# Antibody Fv variants against an ankyrin repeat domain-containing protein

The target was an ankyrin repeat domain-containing protein from Heyndrickxia.

Target sequence: MKKEPLNIEIIREFIVAAHGNFEEVKRLVSKEPDLIHSVINWGGDDWESGLGAAAHTGNKEIAVWLLENGARMDIFAAAMLGHLNIVKEILNVYPDVIHSKGPHGIPLIRHAQIGGECALPVYEYLKSIVPEVSNK

Starting Fv, numbered sequentially along each chain: VH: EVQLVQSGAEVKKPGSSVKVSCKASGGTSRNPADSWVRQAPGQGLEWMGVIIPLYRFTNYAQKFQGRVTITADESTSTAYMELSSLRSEDTAVYYCARTAPDSYINVLYYWGQGTLVTVSS VL: NFMLTQPHSVSESPGKTVTISCTRSSGSITDKRVQWYQQRPGSAPTTVIYENWNRASGVPDRFSGSIDSSSNSASLTISGLKTEDEADYYCQSAGDNSPIVVFGGGTKLTVL

Folding the sequences together gives this model.
């Protein structure tokens, strides 16, 4: 049987919750596991997943939980979580990704900054290869 | 730089309502979040709630649930806080505050000048 | 819910260093992004430190913020104290499972 597309309102509730309300994230996913993969367009080029929301807000527990439940890793989450080897390998293959912006136009280097102490090696690495990225 | 300009001081009777405005100018944040904070005479800062218009999201401190309504008009870059069923203990300076670009909603970076609301007994 | 506890007042002489503490009663202060606000008498608060240790625009480098995970506390340190630093200082952080904001009780800094 073909499952119907998820309602946009539950997707919005999930994405908003992923910015810091971990209990609500768990509650929504328990009712609708397919929310793990959902993405919302806020308009124009502004796209956000649950993992993306947790990443640009530095919500490590939410980000890790989403990944453990099947969310798709991306360079922004890897930067916030301090996964230097992932960030390096992606940029080695696709160098222009360093100019990519996450949700709301938030730069890659800002995700490393918000990740705090555990992401400091990623932050220093990004500063060392494209200093002007932090100015945009 | 963002500037937040609030509506003028108000004197209200107990049982009435007040609606304070906060107009933003400058800045280019794609996802602003506006909080309302009050300060009674001689007291500390007390958070009332937040609005994030992009998310159609509001959240209120439990103390104000049922009495406060925070709204926004994106076309005029203006947020509003309405407090109903006013009591003498609601006499305070009411501030609006906005996040910095790329910061999380709990970072109250820019502050309005404050609006004194006096509830006369 | 949780509380942020600050000393009621601190005082120190011009040119000296003062540290204002902010202790979180429950939940981890780490990664909840602590802000510090300055409020001079009769004025609106202004942001001094945001996201633990970032100085707001125009704030002198003698202001610094820090986090101590072992004591579950944040600190605002002001070195080279000046008489214009005399103000109330508030710390602020976020709730664990809800986008709520909690302020500390405030600290009156006197510069004598």
């Amino acid at each position: 049987m073909k499952k119907e597309p998820l309602n946009i309102e539950i997707i919005r509730e999930f994405i908003v919750a992923a910015h810091g309300n971990f209990e609500e994230v768990k509650r929504l996913v328990s009712k609708e596991p397919d929310l793990i993969h959902s993405v919302i367009n806020w308009g124009g080029d502004d796209w956000e997943s649950g993992l993306g929301a947790a990443a640009h807000t530095g919500n490590k527990e939410i980000a890790v939980w989403l990944l453990e439940n099947g969310a798709r890793m991306d360079i922004f989450a890897a930067a916030m979580l301090g996964h230097l080897n992932i960030v390096k390998e992606i940029l080695n293959v696709y160098p222009d990704v360093i100019h990519s912006k996450g949700p709301h136009g938030i730069p890659l280097i800002r995700h490393a900054q918000i990740g705090g102490e555990c992401a400091l090696p990623v932050y220093e690495y990004l500063k060392s290869i494209v200093p002007e990225v932090s100015n945009k | 730089e963002v500037q937040l300009v609030q509506s003028g001081a108000e004197v209200k009777k107990p049982g009435s309502s007040v609606k304070v405005s906060c107009k933003a100018s400058g800045g280019t944040s794609r996802n602003p979040a506006d909080s309302w904070v009050r300060q009674a005479p001689g007291q500390g800062l007390e958070w009332m709630g937040v609005i994030i218009p992009l998310y159609r999201f509001t959240n209120y401190a439990q103390k104000f649930q049922g009495r406060v309504t925070i709204t926004a008009d994106e076309s005029t870059s203006t947020a509003y806080m309405e407090l109903s069923s006013l009591r003498s203990e609601d006499t305070a300076v009411y501030y609006c505050a906005r996040t910095a670009p790329d910061s999380y909603i709990n970072v109250l970076y820019y502050w309005g000048q404050g609006t004194l609301v006096t509830v006369s007994s | 819910n949780f509380m942020l506890t600050q000393p009621h007042s601190v005082s120190e002489s011009p040119g000296k260093t003062v540290t204002i503490s902010c202790t979180r009663s429950s939940g981890s202060i780490t990664d909840k992004r602590v802000q510090w606000y300055q409020q001079r008498p009769g004025s609106a608060p202004t942001t001094v430190i945001y996201e633990n240790w970032n100085r707001a625009s125009g704030v002198p480098d003698r202001f610094s913020g820090s986090i101590d995970s072992s004591s579950n506390s944040a600190s605002l340190t002001i070195s080279g104290l000046k008489t214009e630093d005399e103000a109330d200082y508030y710390c602020q952080s976020a709730g664990d499972n809800s986008p709520i904001v909690v302020f500390g009780g405030g600290t009156k800094l006197t510069v004598l």

All structures and outcomes below were predicted by a model, and none was measured experimentally.

## Light-chain P99F

Light-chain P99, in CDR-L3, had no stable contact with the target. By the model's reckoning, the P99F variant was a far stronger binder than the starting design, and it became the current lead. The phenylalanine packed against target V16, H19, G20 and N21, and neighbouring light-chain S98 gained a backbone hydrogen bond with target G20. The ring probably buried a surface that proline had left uncovered.

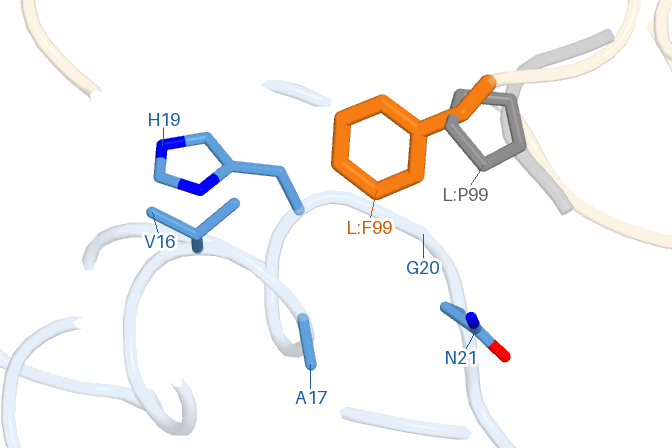
Light-chain P99F near target V16, H19, G20 and N21, with the old side chain gray, the new one orange and target residues blue. The close-ups each come from a single predicted structure, whose polar contacts are dashed; only those that persist from model to model count as bonds in the text.

## Heavy-chain Y55F and light-chain R33P

Heavy-chain Y55, in CDR-H2, lay against target V16, H19, W42 and H104 and hydrogen-bonded to both histidines. Light-chain R33, in CDR-L1, touched target I114. Y55F/R33P was predicted to be roughly neutral for binding and was not kept. F55 retained the packing without the histidine hydrogen bonds, and P33 only grazed I114, suggesting that neither the hydroxyl nor the arginine had contributed much.

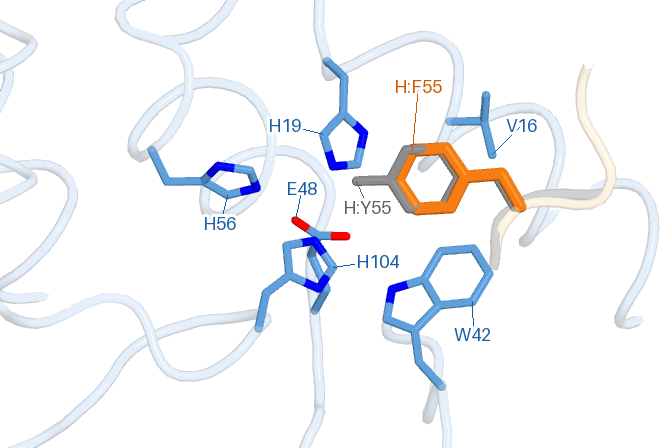
Heavy-chain Y55F with target V16, H19, W42 and H104.

## Heavy-chain Y55L

Y55L removed the heavy-chain ring that lay among target V16, H19, W42 and H104. This variant was expected to bind about as tightly as the current lead, which stayed in place. Leucine still touched target H19 and W42 and kept the backbone hydrogen bond to target R12. An aliphatic side chain apparently sufficed here.

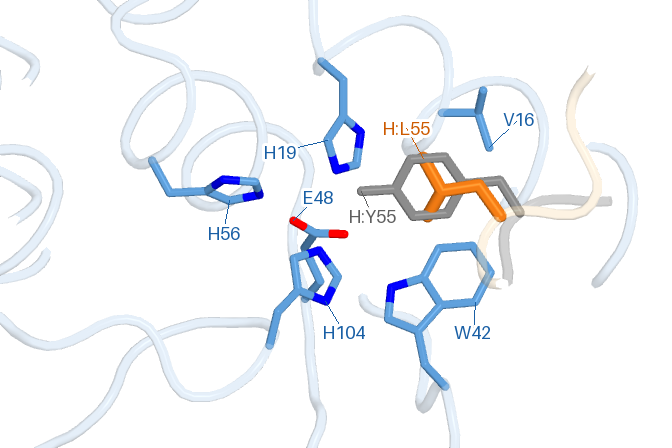
Heavy-chain Y55L with target V16, H19, W42 and H104.

## Heavy-chain Y55L/Y104L and light-chain R33Y

Heavy-chain Y55L was combined with Y104L, at a CDR-H3 position touching target T57, and with light-chain R33Y, at the contact with target I114. The computed binding call was a gain, and all three changes were carried forward.

Heavy-chain L104 reached target I114 as well as T57. Light-chain Y33 kept the I114 packing and hydrogen-bonded to the backbone of target Q113, I114 and G116. Since Y55L alone had been neutral, a better fit around I114 was the likely cause, although the other two changes could not be separated.

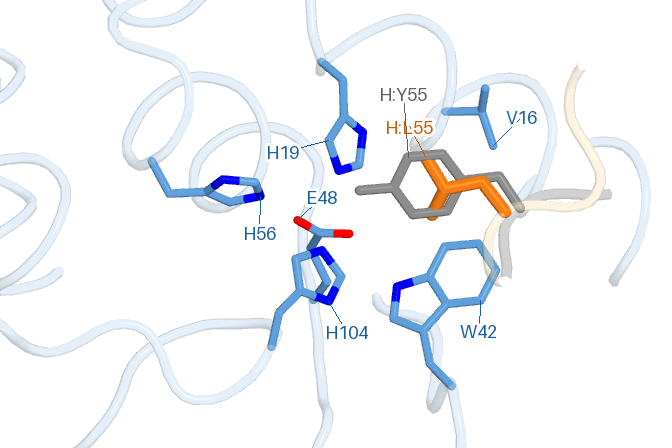
Heavy-chain Y55L in the combined variant, with target V16, H19, W42 and H104.

## Heavy-chain D102E

Heavy-chain D102, in CDR-H3, hydrogen-bonded through its backbone to target R110. In the prediction, D102E performed on par with the current lead and was not adopted. Glutamate kept that bond, which does not use the side chain, and added a contact with target P107 that seemed to count for little.

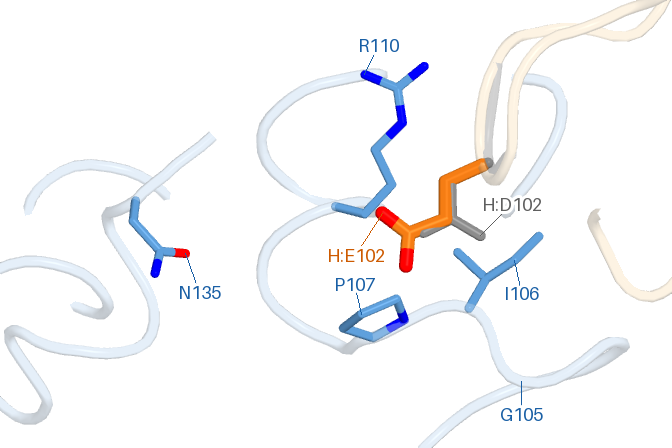
Heavy-chain D102E with target I106, P107 and R110.

## Heavy-chain L54W and light-chain S98N/F99H

Heavy-chain L54, in CDR-H2, rested on target W42 and H104. Light-chain S98 hydrogen-bonded to target G20 and N59, while light-chain F99 covered target V16, H19 and N21. The model rated L54W/S98N/F99H a far weaker binder than the current lead, and it was dropped. No reliable bound structure emerged, so contacts could not explain the loss. Crowding by tryptophan and a disturbed, more polar CDR-L3 were both plausible.

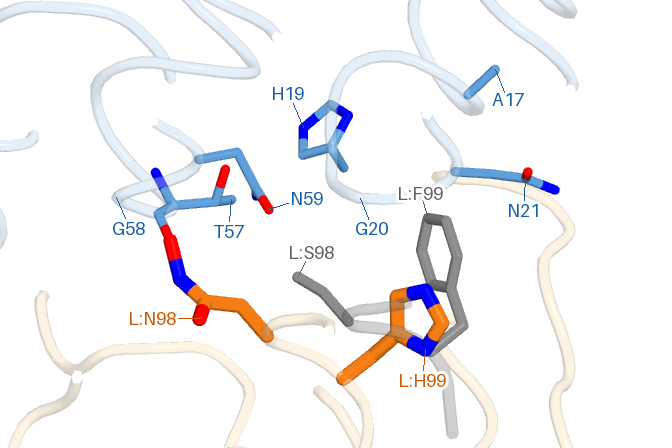
Light-chain S98N/F99H with target H19, G20, N21 and N59.

## Heavy-chain N31F/S103G

Heavy-chain N31, in CDR-H1, touched and hydrogen-bonded to target H104, while heavy-chain S103, in CDR-H3, scarcely reached target R110. N31F/S103G was a predicted winner for binding and became the current lead.

F31 gave up the hydrogen bond but packed against target H19, H56 and H104, and heavy-chain L55 gained contact with target V16. G103 remained marginal to the interface. An aromatic ring among the histidines was a likely explanation, though glycine may also have helped the loop settle.

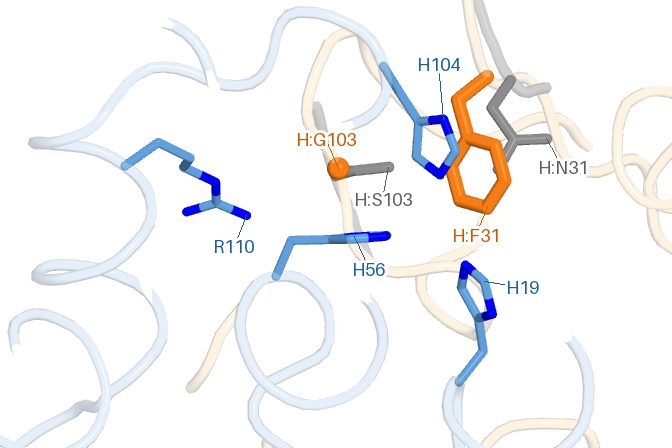
Heavy-chain N31F/S103G with target H19, H56, H104 and R110.

## Light-chain I100S

Light-chain I100, in CDR-L3, made no persistent target contact. The I100S variant was expected to bind about as avidly as the current lead and was not retained. Serine did not engage the target either, which probably explained the tolerance.

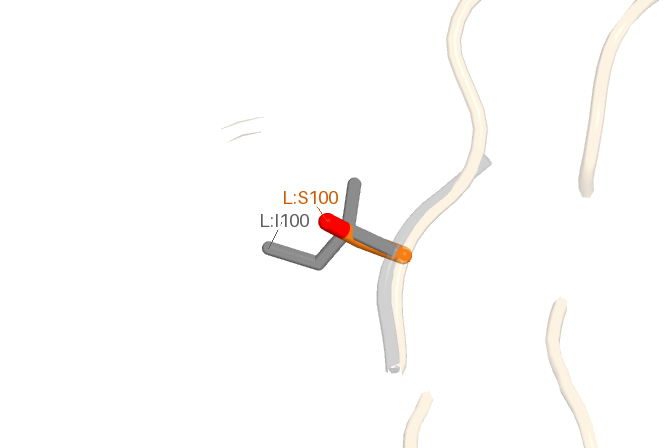
Light-chain I100S, with no target residue near enough to be drawn.

## Heavy-chain L55F and light-chain S98N

Heavy-chain L55 contacted target R12, V16, H19 and W42, and light-chain S98 engaged target G20 and N59. The modelled binding call for L55F/S98N was a loss, so the current lead stood.

F55 reached target H104 but lost its backbone bond to R12, while N98 added a bond to the target H19 backbone. Heavy-chain F31, L54 and D102 lost packing against target H19, H104 and R110, respectively. The larger residues may have displaced their neighbours, but phenylalanine had earlier been tolerated at position 55, and neither change was isolated.

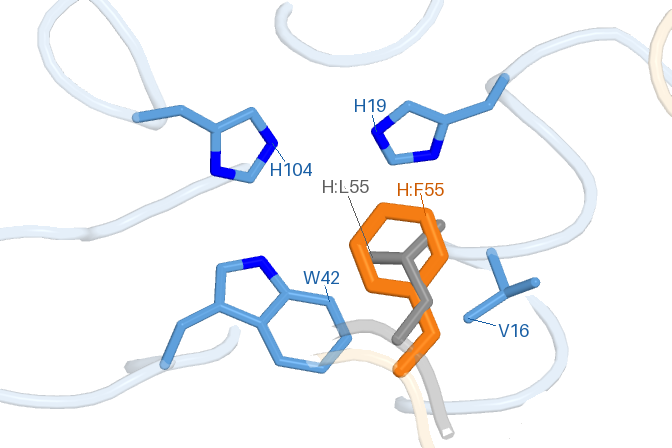
Heavy-chain L55F with target V16, H19, W42 and H104.

## Heavy-chain L55W/D102S/L104F

In the heavy chain, L55 lay against target V16, H19 and W42, D102 against target I106 and R110, and L104 against target T57 and I114. L55W/D102S/L104F was predicted to perform far worse than the current lead and was discarded.

W55 kept the packing without the backbone bond to target R12, and S102 and F104 made only glancing contacts. Heavy-chain F31 also lost target H19 and H56. Added bulk may have lifted the loops away, compounded by loss of the bond to R110.

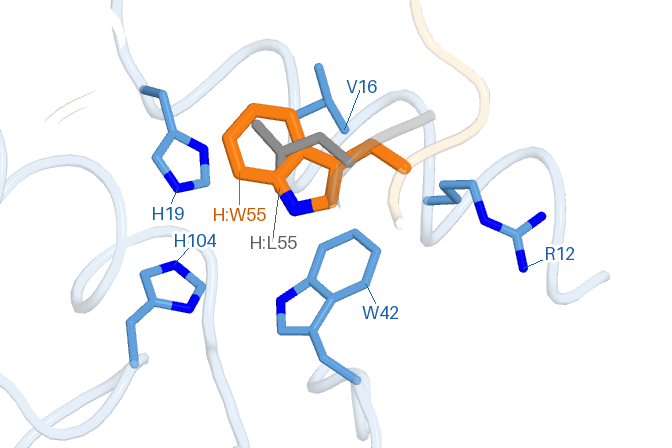
Heavy-chain L55W with target R12, V16, H19 and W42.

## Light-chain Y33F/N97P

Light-chain Y33 hydrogen-bonded to the backbone of target Q113, I114 and G116, and light-chain N97, in CDR-L3, touched target N21. By the model's estimate, Y33F/N97P was about as good a binder as the current lead, which was retained. F33 lost the hydrogen bonds but lay against I114 and G116, and P97 still met N21. The ring at position 33 therefore seemed to matter more than its hydroxyl.

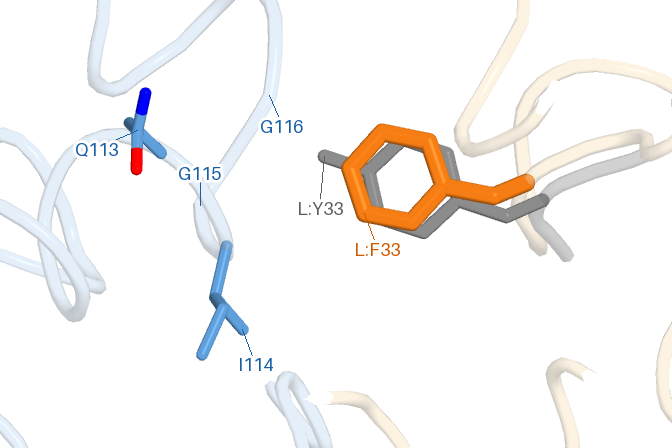
Light-chain Y33F with target Q113, I114, G115 and G116.

## Heavy-chain F31N and light-chain Y33H/S98P

Heavy-chain F31 sat among target H19, H56 and H104. Light-chain Y33 engaged the segment around target I114, and light-chain S98 bonded to target G20 and N59. F31N/Y33H/S98P lost by a wide margin in predicted binding and was set aside.

N31 contacted only H104, and H33 hardly reached I114. P98 still touched G20 but made no hydrogen bonds to the target, consistent with proline lacking both a backbone NH and a hydroxyl. Weakening several regions together probably accounted for the size of the loss.

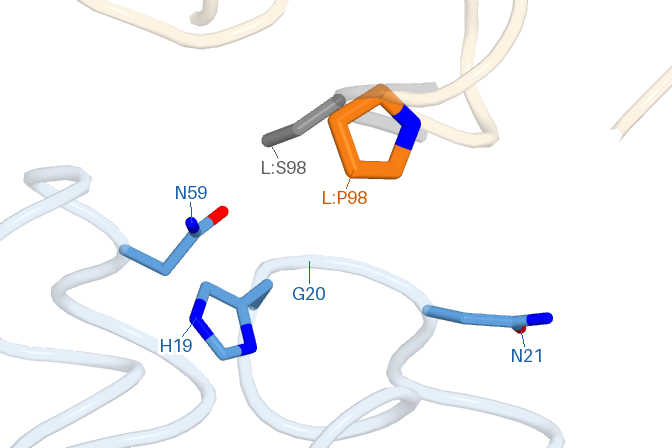
Light-chain S98P with target H19, G20, N21 and N59.

## Heavy-chain F57I and light-chain S98N

Heavy-chain F57, in CDR-H2, rested on target V16, and light-chain S98 bonded to target G20 and N59. The F57I/S98N variant was expected to bind less avidly than the current lead and was not kept.

I57 still touched V16. N98 gained a bond to the target H19 backbone but lost the one to N59, and light-chain F99 lost contact with target G20. The recurrence of S98N in poorer variants suggested that asparagine fitted this site less well, although F57I may have contributed.

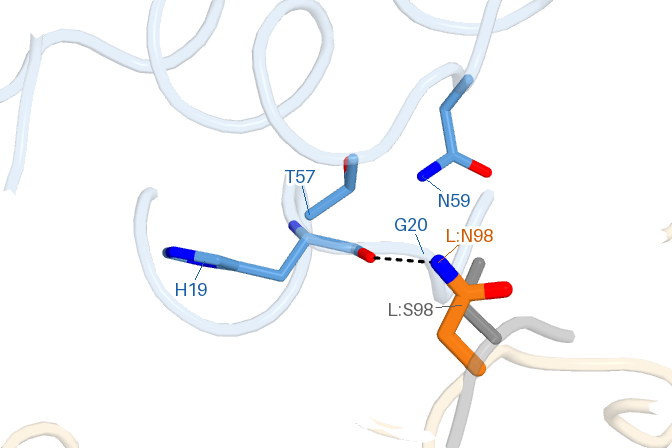
Light-chain S98N with target H19, G20, T57 and N59.

## Heavy-chain R56N

Heavy-chain R56, in CDR-H2, lay near the similarly charged target R12. The computed binding call for R56N was essentially no change, and the current lead stood. Asparagine removed the charge and only brushed R12, so any repulsion had probably been mild.

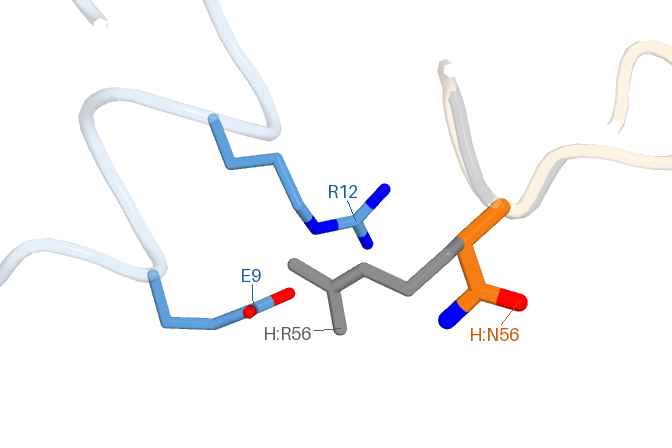
Heavy-chain R56N with target E9 and R12.

## Heavy-chain F31S/L55S

Heavy-chain F31 covered target H19, H56 and H104, and heavy-chain L55 covered target V16, H19 and W42. In the model, F31S/L55S performed far worse than the current lead and was rejected. The complex could not be placed with confidence, leaving no new contacts to interpret. Serines were presumably too small and polar to cover this largely aromatic surface.

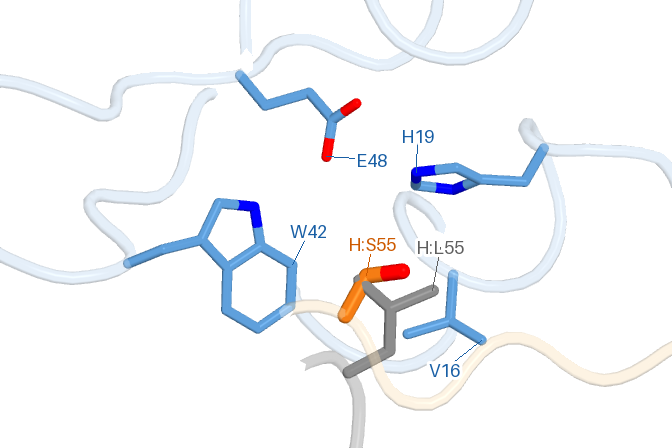
Heavy-chain L55S with target V16, H19, W42 and E48.

## The final design and what the predictions favored

The best design overall carried heavy-chain N31F/Y55L/S103G/Y104L and light-chain R33Y/P99F. Its interface was modelled with confidence, and it was predicted to bind far better than the starting design.

Final Fv: VH: EVQLVQSGAEVKKPGSSVKVSCKASGGTSRFPADSWVRQAPGQGLEWMGVIIPLLRFTNYAQKFQGRVTITADESTSTAYMELSSLRSEDTAVYYCARTAPDGLINVLYYWGQGTLVTVSS VL: NFMLTQPHSVSESPGKTVTISCTRSSGSITDKYVQWYQQRPGSAPTTVIYENWNRASGVPDRFSGSIDSSSNSASLTISGLKTEDEADYYCQSAGDNSFIVVFGGGTKLTVL

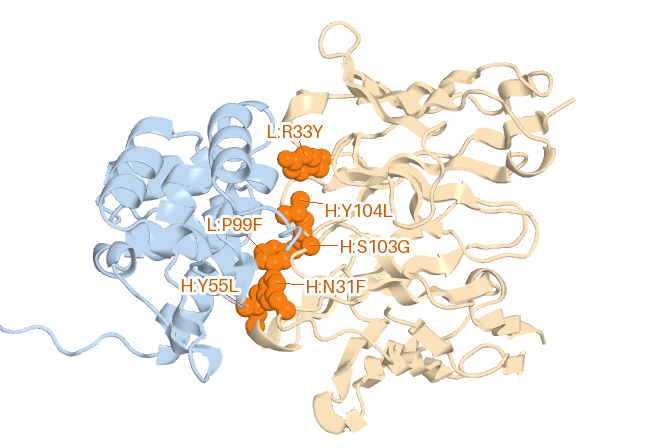
The final complex, with the target pale blue, the binder pale orange and side chains that differ from the start as orange spheres.

The predictions favored aromatic or aliphatic side chains over three parts of the target. The clearest case was phenylalanine at light-chain 99, covering target V16 and H19 to N21, the only gain traced to a single change. The target's histidine cluster and W42 were best served by phenylalanine at heavy-chain 31 and a hydrophobic residue at heavy-chain 55, where leucine matched tyrosine. Around target I114, the favored pairing was leucine at heavy-chain 104 with tyrosine or phenylalanine at light-chain 33.

Polar contacts framed this packing. Light-chain S98 bonded to target G20 and N59, and the backbone of heavy-chain D102 bonded to target R110. Salt bridges joined heavy-chain R30 to target D45 and light-chain E51 to target R110, though neither position was varied. Heavy-chain R56N and D102E and light-chain I100S made little difference.

The predictions disfavored variants that replaced light-chain S98, put histidine at light-chain 33 or 99, or placed small polar residues at heavy-chain 31, 55 or 102. Tryptophan at heavy-chain 54 or 55 and phenylalanine at heavy-chain 104 also appeared only in much poorer variants. These cautions all came from combined changes, but together they pointed toward covering the target's patches with moderately sized hydrophobic side chains while keeping a serine beside target G20.